The surface covered by the nanobody joined a short helix near the target's C-terminus to the neighbouring strands and loops, and it mixed aromatic and aliphatic side chains with polar groups. The target was a dinitrogenase iron-molybdenum cofactor biosynthesis protein from Bacillota, possibly a single domain of it. All structures and outcomes described here were predicted by computation, and none was measured.

Target sequence: MKIAIPVDENKAETSVCVSFGRAPYFMLYDTDNNQMDYIINTATEAQGGAGLKAAQLLVDNGADILLTVRCGQNAADVLKAANVKIYKTEYSGLNENLAAFWEGKLTLMTQFHAGFHGNQ

Starting nanobody sequence: QVQLVESVGGLVQPGDSLRLSCAASGPTSSLLAMAWFRQVPGKEREFVSHIKPFGNTKYADSVEGRFTISRDSAKRTVYLQMNTLAPEDTAAYYCAASSVLYNIQTSPSQYSSWGQGTLVTVSS

Predicted structure:
Amino acid sequence: MKIAIPVDENKAETSVCVSFGRAPYFMLYDTDNNQMDYIINTATEAQGGAGLKAAQLLVDNGADILLTVRCGQNAADVLKAANVKIYKTEYSGLNENLAAFWEGKLTLMTQFHAGFHGNQ
Amino acid sequence: QVQLVESVGGLVQPGDSLRLSCAASGPTSSLLAMAWFRQVPGKEREFVSHIKPFGNTKYADSVEGRFTISRDSAKRTVYLQMNTLAPEDTAAYYCAASSVLYNIQTSPSQYSSWGQGTLVTVSS
């Protein structure tokens, strides 16, 4: 399965980006082959609907899981329609959230926010 | 701080089985990949097996089919079940851990934390 995380930097010791739709990068971790790839989030160029475009980017890259601080309702609808499960991060660091997910300590996200300033 | 403590090894006869355990303490983000290595005096540490967070495992050719690595995340413990032991398996066995999830190979240099080792002797 592929786990996606919005991150501030394209390096192994980076922080989860608090903005899902406008994160500079997504880290994709493939649990089947233990490979970690970073993708540039092209949704940051959008005037609006960055969250929707980011969600489609993750679906197109085969994400099965999203770990994020928060997610807007419209993005969540796209992800859920593609069977992507969304979990809430509990830590600032990338590795800490991957560890928490692996331990089953992260909570499935069931509430999503309306967009503010069109960046959801 | 990561600490790794191996169980007491032992003296066994050829064909016997032995199970080693390694109790880990420290942040789980530093214990993502865990491994067993072994060392015979005068030789380099040899990769035995590793386990990754989602259950991916790898074995050295010399132990594949006889040894099984497993992990109990709730008890923060990794195990090595050693079946059909032979005199060639006599060594000090070391538990090791890494905070790196990807591109982990069989080199000792990729593991940042180590136990003190435990002796397994298979007599003839």

Residues are numbered sequentially along each chain, not by an antibody scheme. In the starting model, CDR1 lay along the target's helix, CDR2 reached from the target's Trp102 to its Asn34, and CDR3 touched its Ala12, Tyr29 and Met36. Each mutant was made from the best design so far, called the baseline, and compared with it.

The first mutation, S29F, replaced a CDR1 serine that rested against the target's Asn95 and Glu96. The predicted direction of binding was downward. The mutant could not be placed on the target with confidence, so its contacts were unknown. A large hydrophobic ring was probably a poor match for these polar neighbours, and the serine stayed.

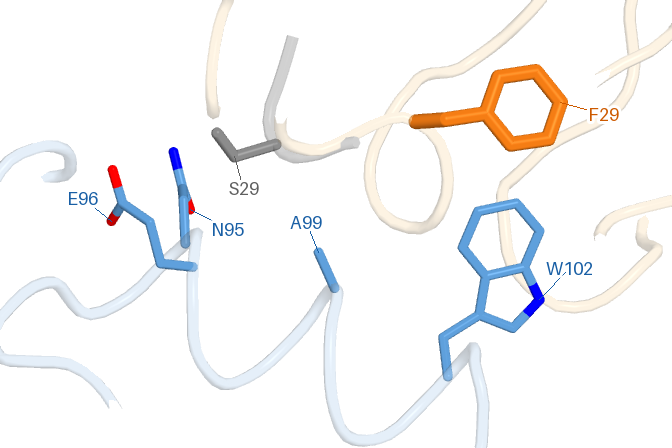
S29F laid onto the earlier design's pose near the target's Asn95, Glu96, Ala99 and Trp102, with the old side chain gray, the new one orange and target residues blue. These views use one predicted model apiece and draw its polar contacts as dashes; the text counts only contacts that most of the models share.

F54Y added a hydroxyl to a CDR2 ring that sat among the target's Met1, Ile3, Tyr29, Thr31, Phe101 and Trp102. The mutation was predicted to weaken binding, and no reliable complex emerged. Those residues formed a largely nonpolar pocket, where a hydroxyl may have lacked either room or a hydrogen-bonding partner. Phenylalanine was retained.

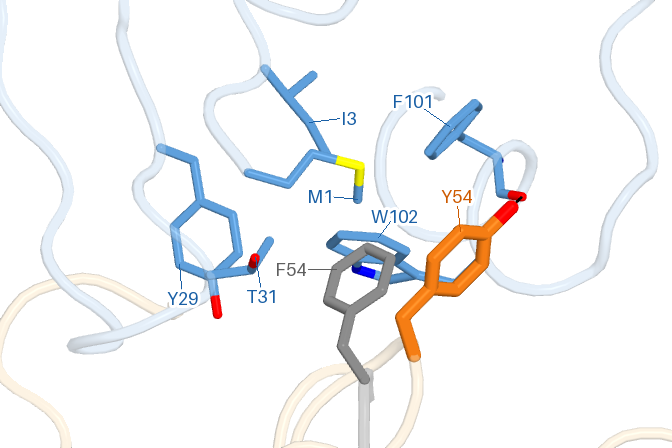
F54Y among the target's Met1, Ile3, Tyr29, Thr31, Phe101 and Trp102.

P53D altered the adjacent proline, which lay against the target's Trp102 and hydrogen-bonded to it through the backbone. In this mutant, predicted binding was weaker than in the baseline, and the bound arrangement was uncertain. A carboxylate is costly to strip of water, and the tryptophan's ring probably offered little in return. The mutation was dropped.

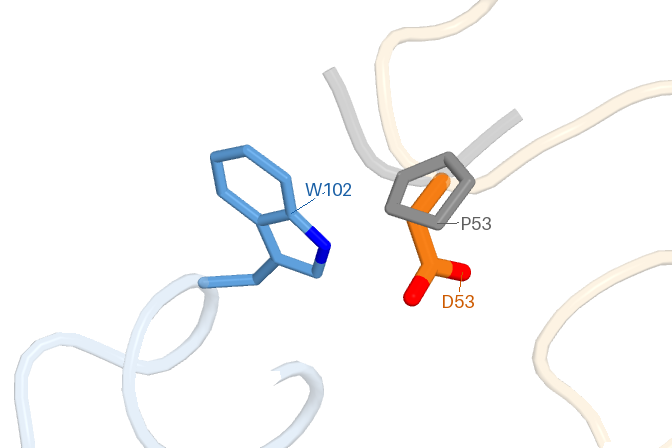
P53D beside the target's Trp102.

K52L exchanged a CDR2 lysine that touched the target's Asn34. Predicted binding moved sharply upward. Leucine touched the same asparagine, while the binder's Tyr102 lost its contact with the target's Ala12, so the contacts did not explain the gain. Possibly leucine covered this spot without the cost of partly burying a flexible, charged side chain. The K52L mutant became the baseline.

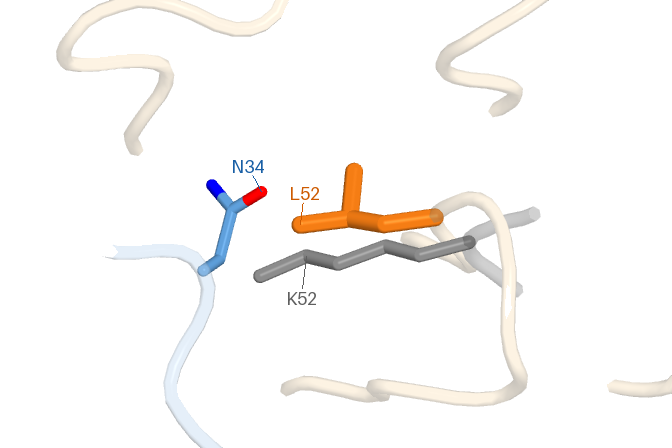
K52L beside the target's Asn34.

S99T added a methyl group to a CDR3 serine that only grazed the target's Glu13 and Asn95. This mutation greatly weakened predicted binding and left the mutant without a dependable placement. So light a contact could hardly account for the loss. Threonine branches next to the backbone and may have disturbed the shape of the loop. Serine was kept.

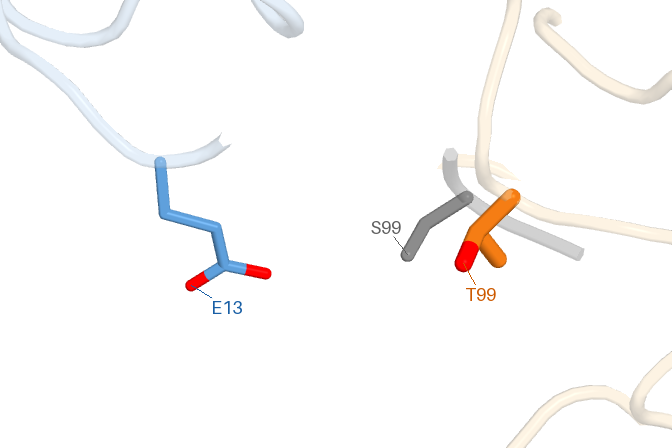
S99T near the target's Glu13.

P53F put an aromatic ring in place of the binder's proline, which still leaned on the target's Trp102. In this mutant, binding was predicted to be far weaker than in the baseline, and no trustworthy complex was obtained. Aromatic rings can stack favorably, but only with enough space, and this site probably had too little. The baseline was unchanged.

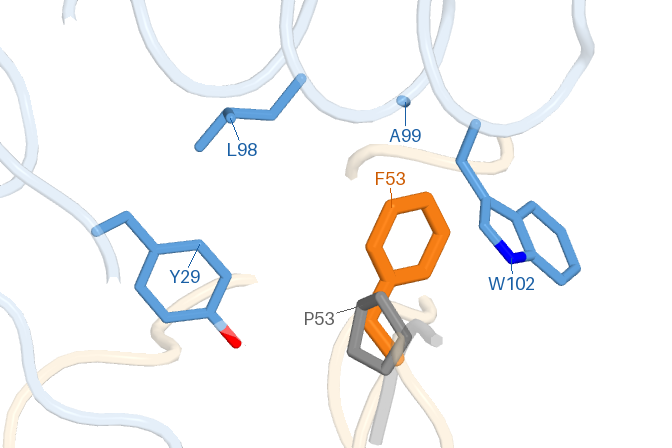
P53F with the target's Tyr29, Leu98, Ala99 and Trp102.

P53A reduced the same proline, in contact with the target's Trp102, to a methyl side chain. The predicted trend in binding was upward. Alanine preserved the contact with the tryptophan. It presumably supplied enough nonpolar surface while freeing the backbone from the constraint of the proline ring. The baseline now carried both K52L and P53A.

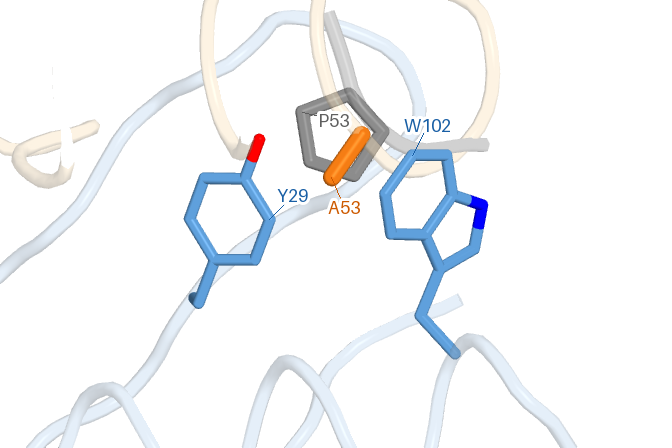
P53A with the target's Tyr29 and Trp102.

A53Q then replaced the alanine lying against the target's Trp102 with a longer, polar residue. The mutation was predicted to weaken binding severely, and the mutant's position on the target could not be established. Together with aspartate and phenylalanine, glutamine suggested a tight site that tolerated neither bulk nor polar groups. Alanine remained.

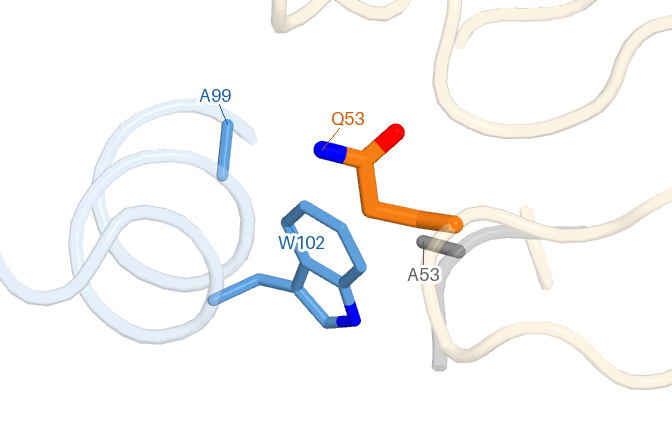
A53Q near the target's Ala99 and Trp102.

F54L substituted an aliphatic side chain for the ring enclosed by the target's Met1, Ile3, Tyr29, Thr31, Phe101 and Trp102. Here the expected binding was much weaker than in the baseline, again without a credible bound structure. Leucine is hydrophobic, but it is smaller and not flat, and it probably filled the pocket poorly. Since tyrosine had also fared badly, the pocket appeared to favor an unsubstituted aromatic ring, and Phe54 stayed in the binder.

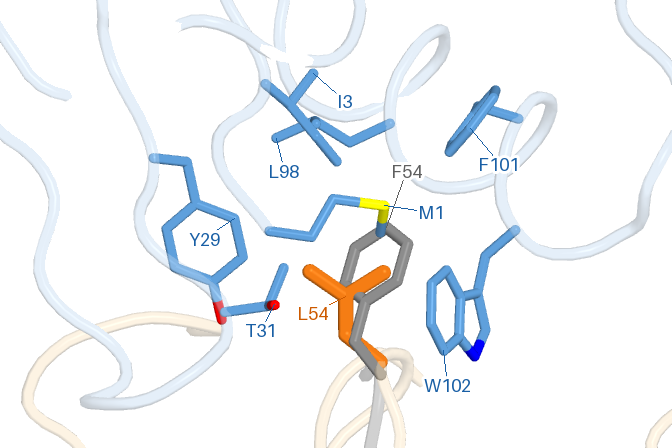
F54L among the target's Met1, Ile3, Tyr29, Thr31, Leu98, Phe101 and Trp102.

A53G removed the methyl group that touched the target's Trp102. Predicted binding went steeply downward. Glycine made a backbone hydrogen bond to the tryptophan, and the binder's Asn103 gained a backbone-to-backbone hydrogen bond with the target's Asn34, but the nonpolar contact at position 53 was gone. The new bonds apparently did not make up for the missing methyl, and glycine may also have loosened the loop. Alanine was kept as the best residue tried here.

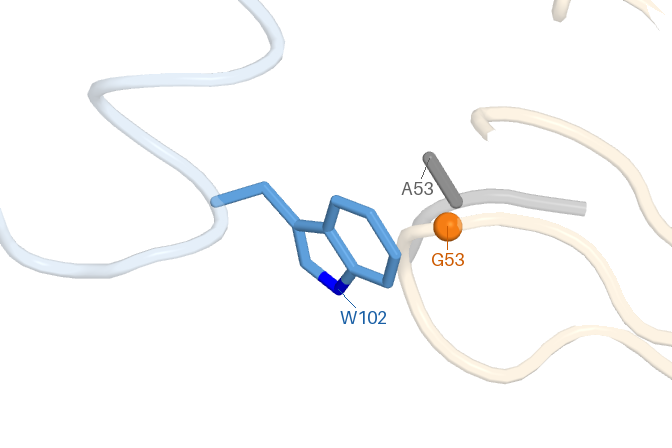
A53G beside the target's Trp102.

L101I moved the branch point of a CDR3 leucine that lay against the target's Tyr29. The mutation weakened predicted binding. Isoleucine still touched the tyrosine and formed a backbone hydrogen bond to the target's Asn34, while the binder's Tyr102 gained a hydrogen bond to the backbone of the target's Ala12. These contacts gave no reason for the decline, although branching nearer the backbone may have fitted the loop less well. Leucine was retained.

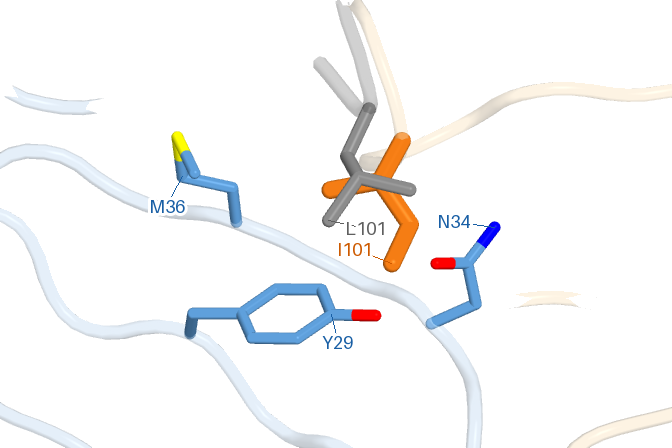
L101I with the target's Tyr29, Asn34 and Met36.

L31I made the same exchange in CDR1, at a leucine that only brushed the target's Trp102. In this mutant, predicted binding was far stronger than in the baseline. Isoleucine was just as marginal a contact, and the differences appeared elsewhere. The binder's Asn56, Val100 and Leu101 gained contacts with the target's Asn33, Asn95 and Met36, respectively. Meanwhile the binder's Thr28 lost its contact and hydrogen bond with the target's Glu103, and its Ser29 left the target's Glu96. The mutation seemed to act indirectly, perhaps reshaping CDR1 so that the other loops seated more closely. L31I joined K52L and P53A in the baseline.

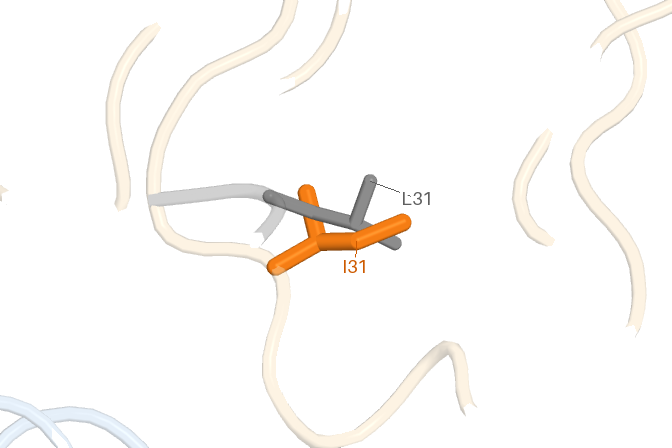
L31I, with no target residue close enough to be drawn.

S30R introduced a long, positively charged side chain at a CDR1 serine that made only faint contact with the target's Ala99. Predicted binding showed no clear movement either way. Arginine formed a salt bridge with the target's Glu96, but such pairs often yield little when exposed, because water already solvates both charges well. The mutation was not carried forward.

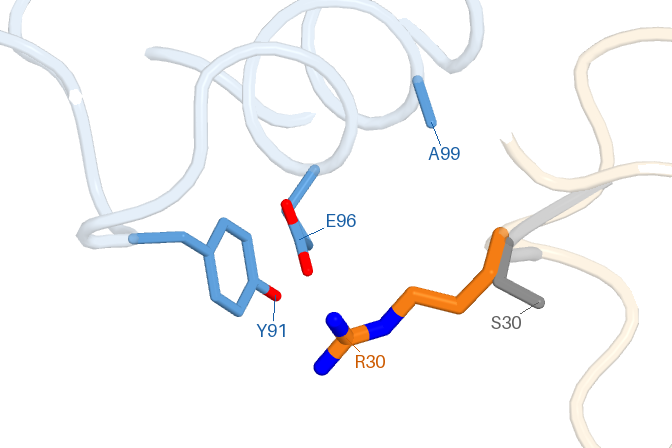
S30R near the target's Tyr91, Glu96 and Ala99.

N56T changed a CDR2 asparagine that hydrogen-bonded to the backbone of the target's Thr31 and touched its Asn33 and Asn34. The mutation left predicted binding about the same. Threonine kept the hydrogen bond and the contact with Asn34, though not that with Asn33. Either small polar residue therefore seemed able to serve this loop of the target, and the baseline kept asparagine.

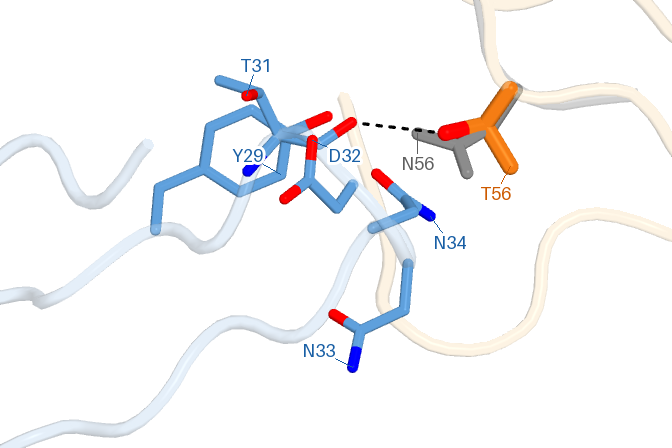
N56T with the target's Tyr29, Thr31, Asp32, Asn33 and Asn34.

Y102W enlarged a CDR3 tyrosine that rested on the target's Ala12 and made a backbone hydrogen bond to its Asn34. In this mutant, modelled binding was much weaker than in the baseline. The new ring touched the target's Ala12, Met36 and Tyr38, but the hydrogen bond to Asn34 disappeared. The binder's Asn56 also lost contact with the target's Asn33, and the target's Asn95 lost both its contact with the binder's Val100 and its hydrogen bond to the backbone of the binder's Leu101. The larger ring probably made room for itself by displacing its neighbours, and tyrosine was kept.

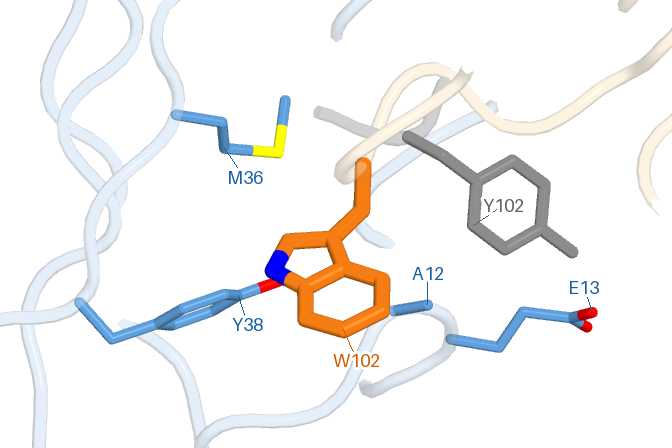
Y102W with the target's Ala12, Glu13, Met36 and Tyr38.

The best design overall carried L31I, K52L and P53A. It was predicted to bind far better than the starting nanobody, and its interface was modelled with confidence.

Final nanobody sequence: QVQLVESVGGLVQPGDSLRLSCAASGPTSSILAMAWFRQVPGKEREFVSHILAFGNTKYADSVEGRFTISRDSAKRTVYLQMNTLAPEDTAAYYCAASSVLYNIQTSPSQYSSWGQGTLVTVSS

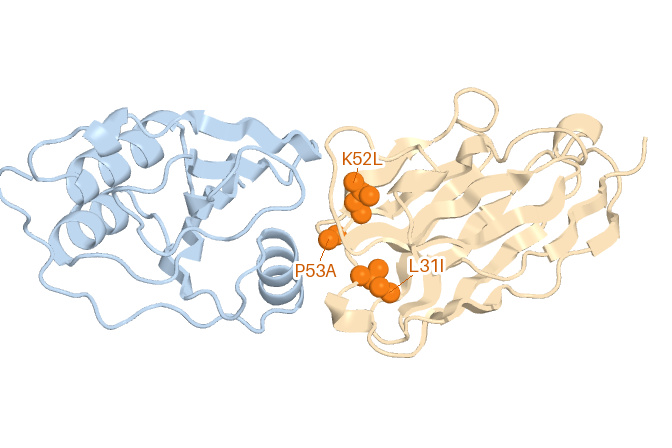
The whole final complex, with the target pale blue, the binder pale orange and the side chains that differ from the start shown as orange spheres.

On this target, the predictions favored phenylalanine at binder position 54, filling the pocket of Met1, Ile3, Tyr29, Thr31, Phe101 and Trp102. Beside it they favored alanine at 53 against the target's Trp102, leucine over lysine at 52 against its Asn34, and a small polar residue at 56 bonded to the backbone of its Thr31. In CDR3 they preferred serine at 99, leucine at 101 against the target's Tyr29 and Met36, and tyrosine at 102 against its Ala12, with the loop's backbone hydrogen-bonded to its Asn34 and Asn95. In CDR1 they preferred isoleucine at 31, apparently for an indirect effect. The binder's Leu32, Arg71, Val100 and Asn103 completed the modelled interface but were never varied.

The predictions disfavored tyrosine or leucine in the pocket, bulky, polar or absent side chains at 53, large rings newly placed at 29 or 102, and branching next to the backbone at 99 or 101. Overall they favored close nonpolar fit and well-seated loops, whereas an added salt bridge or hydrogen bond was no guarantee of improvement.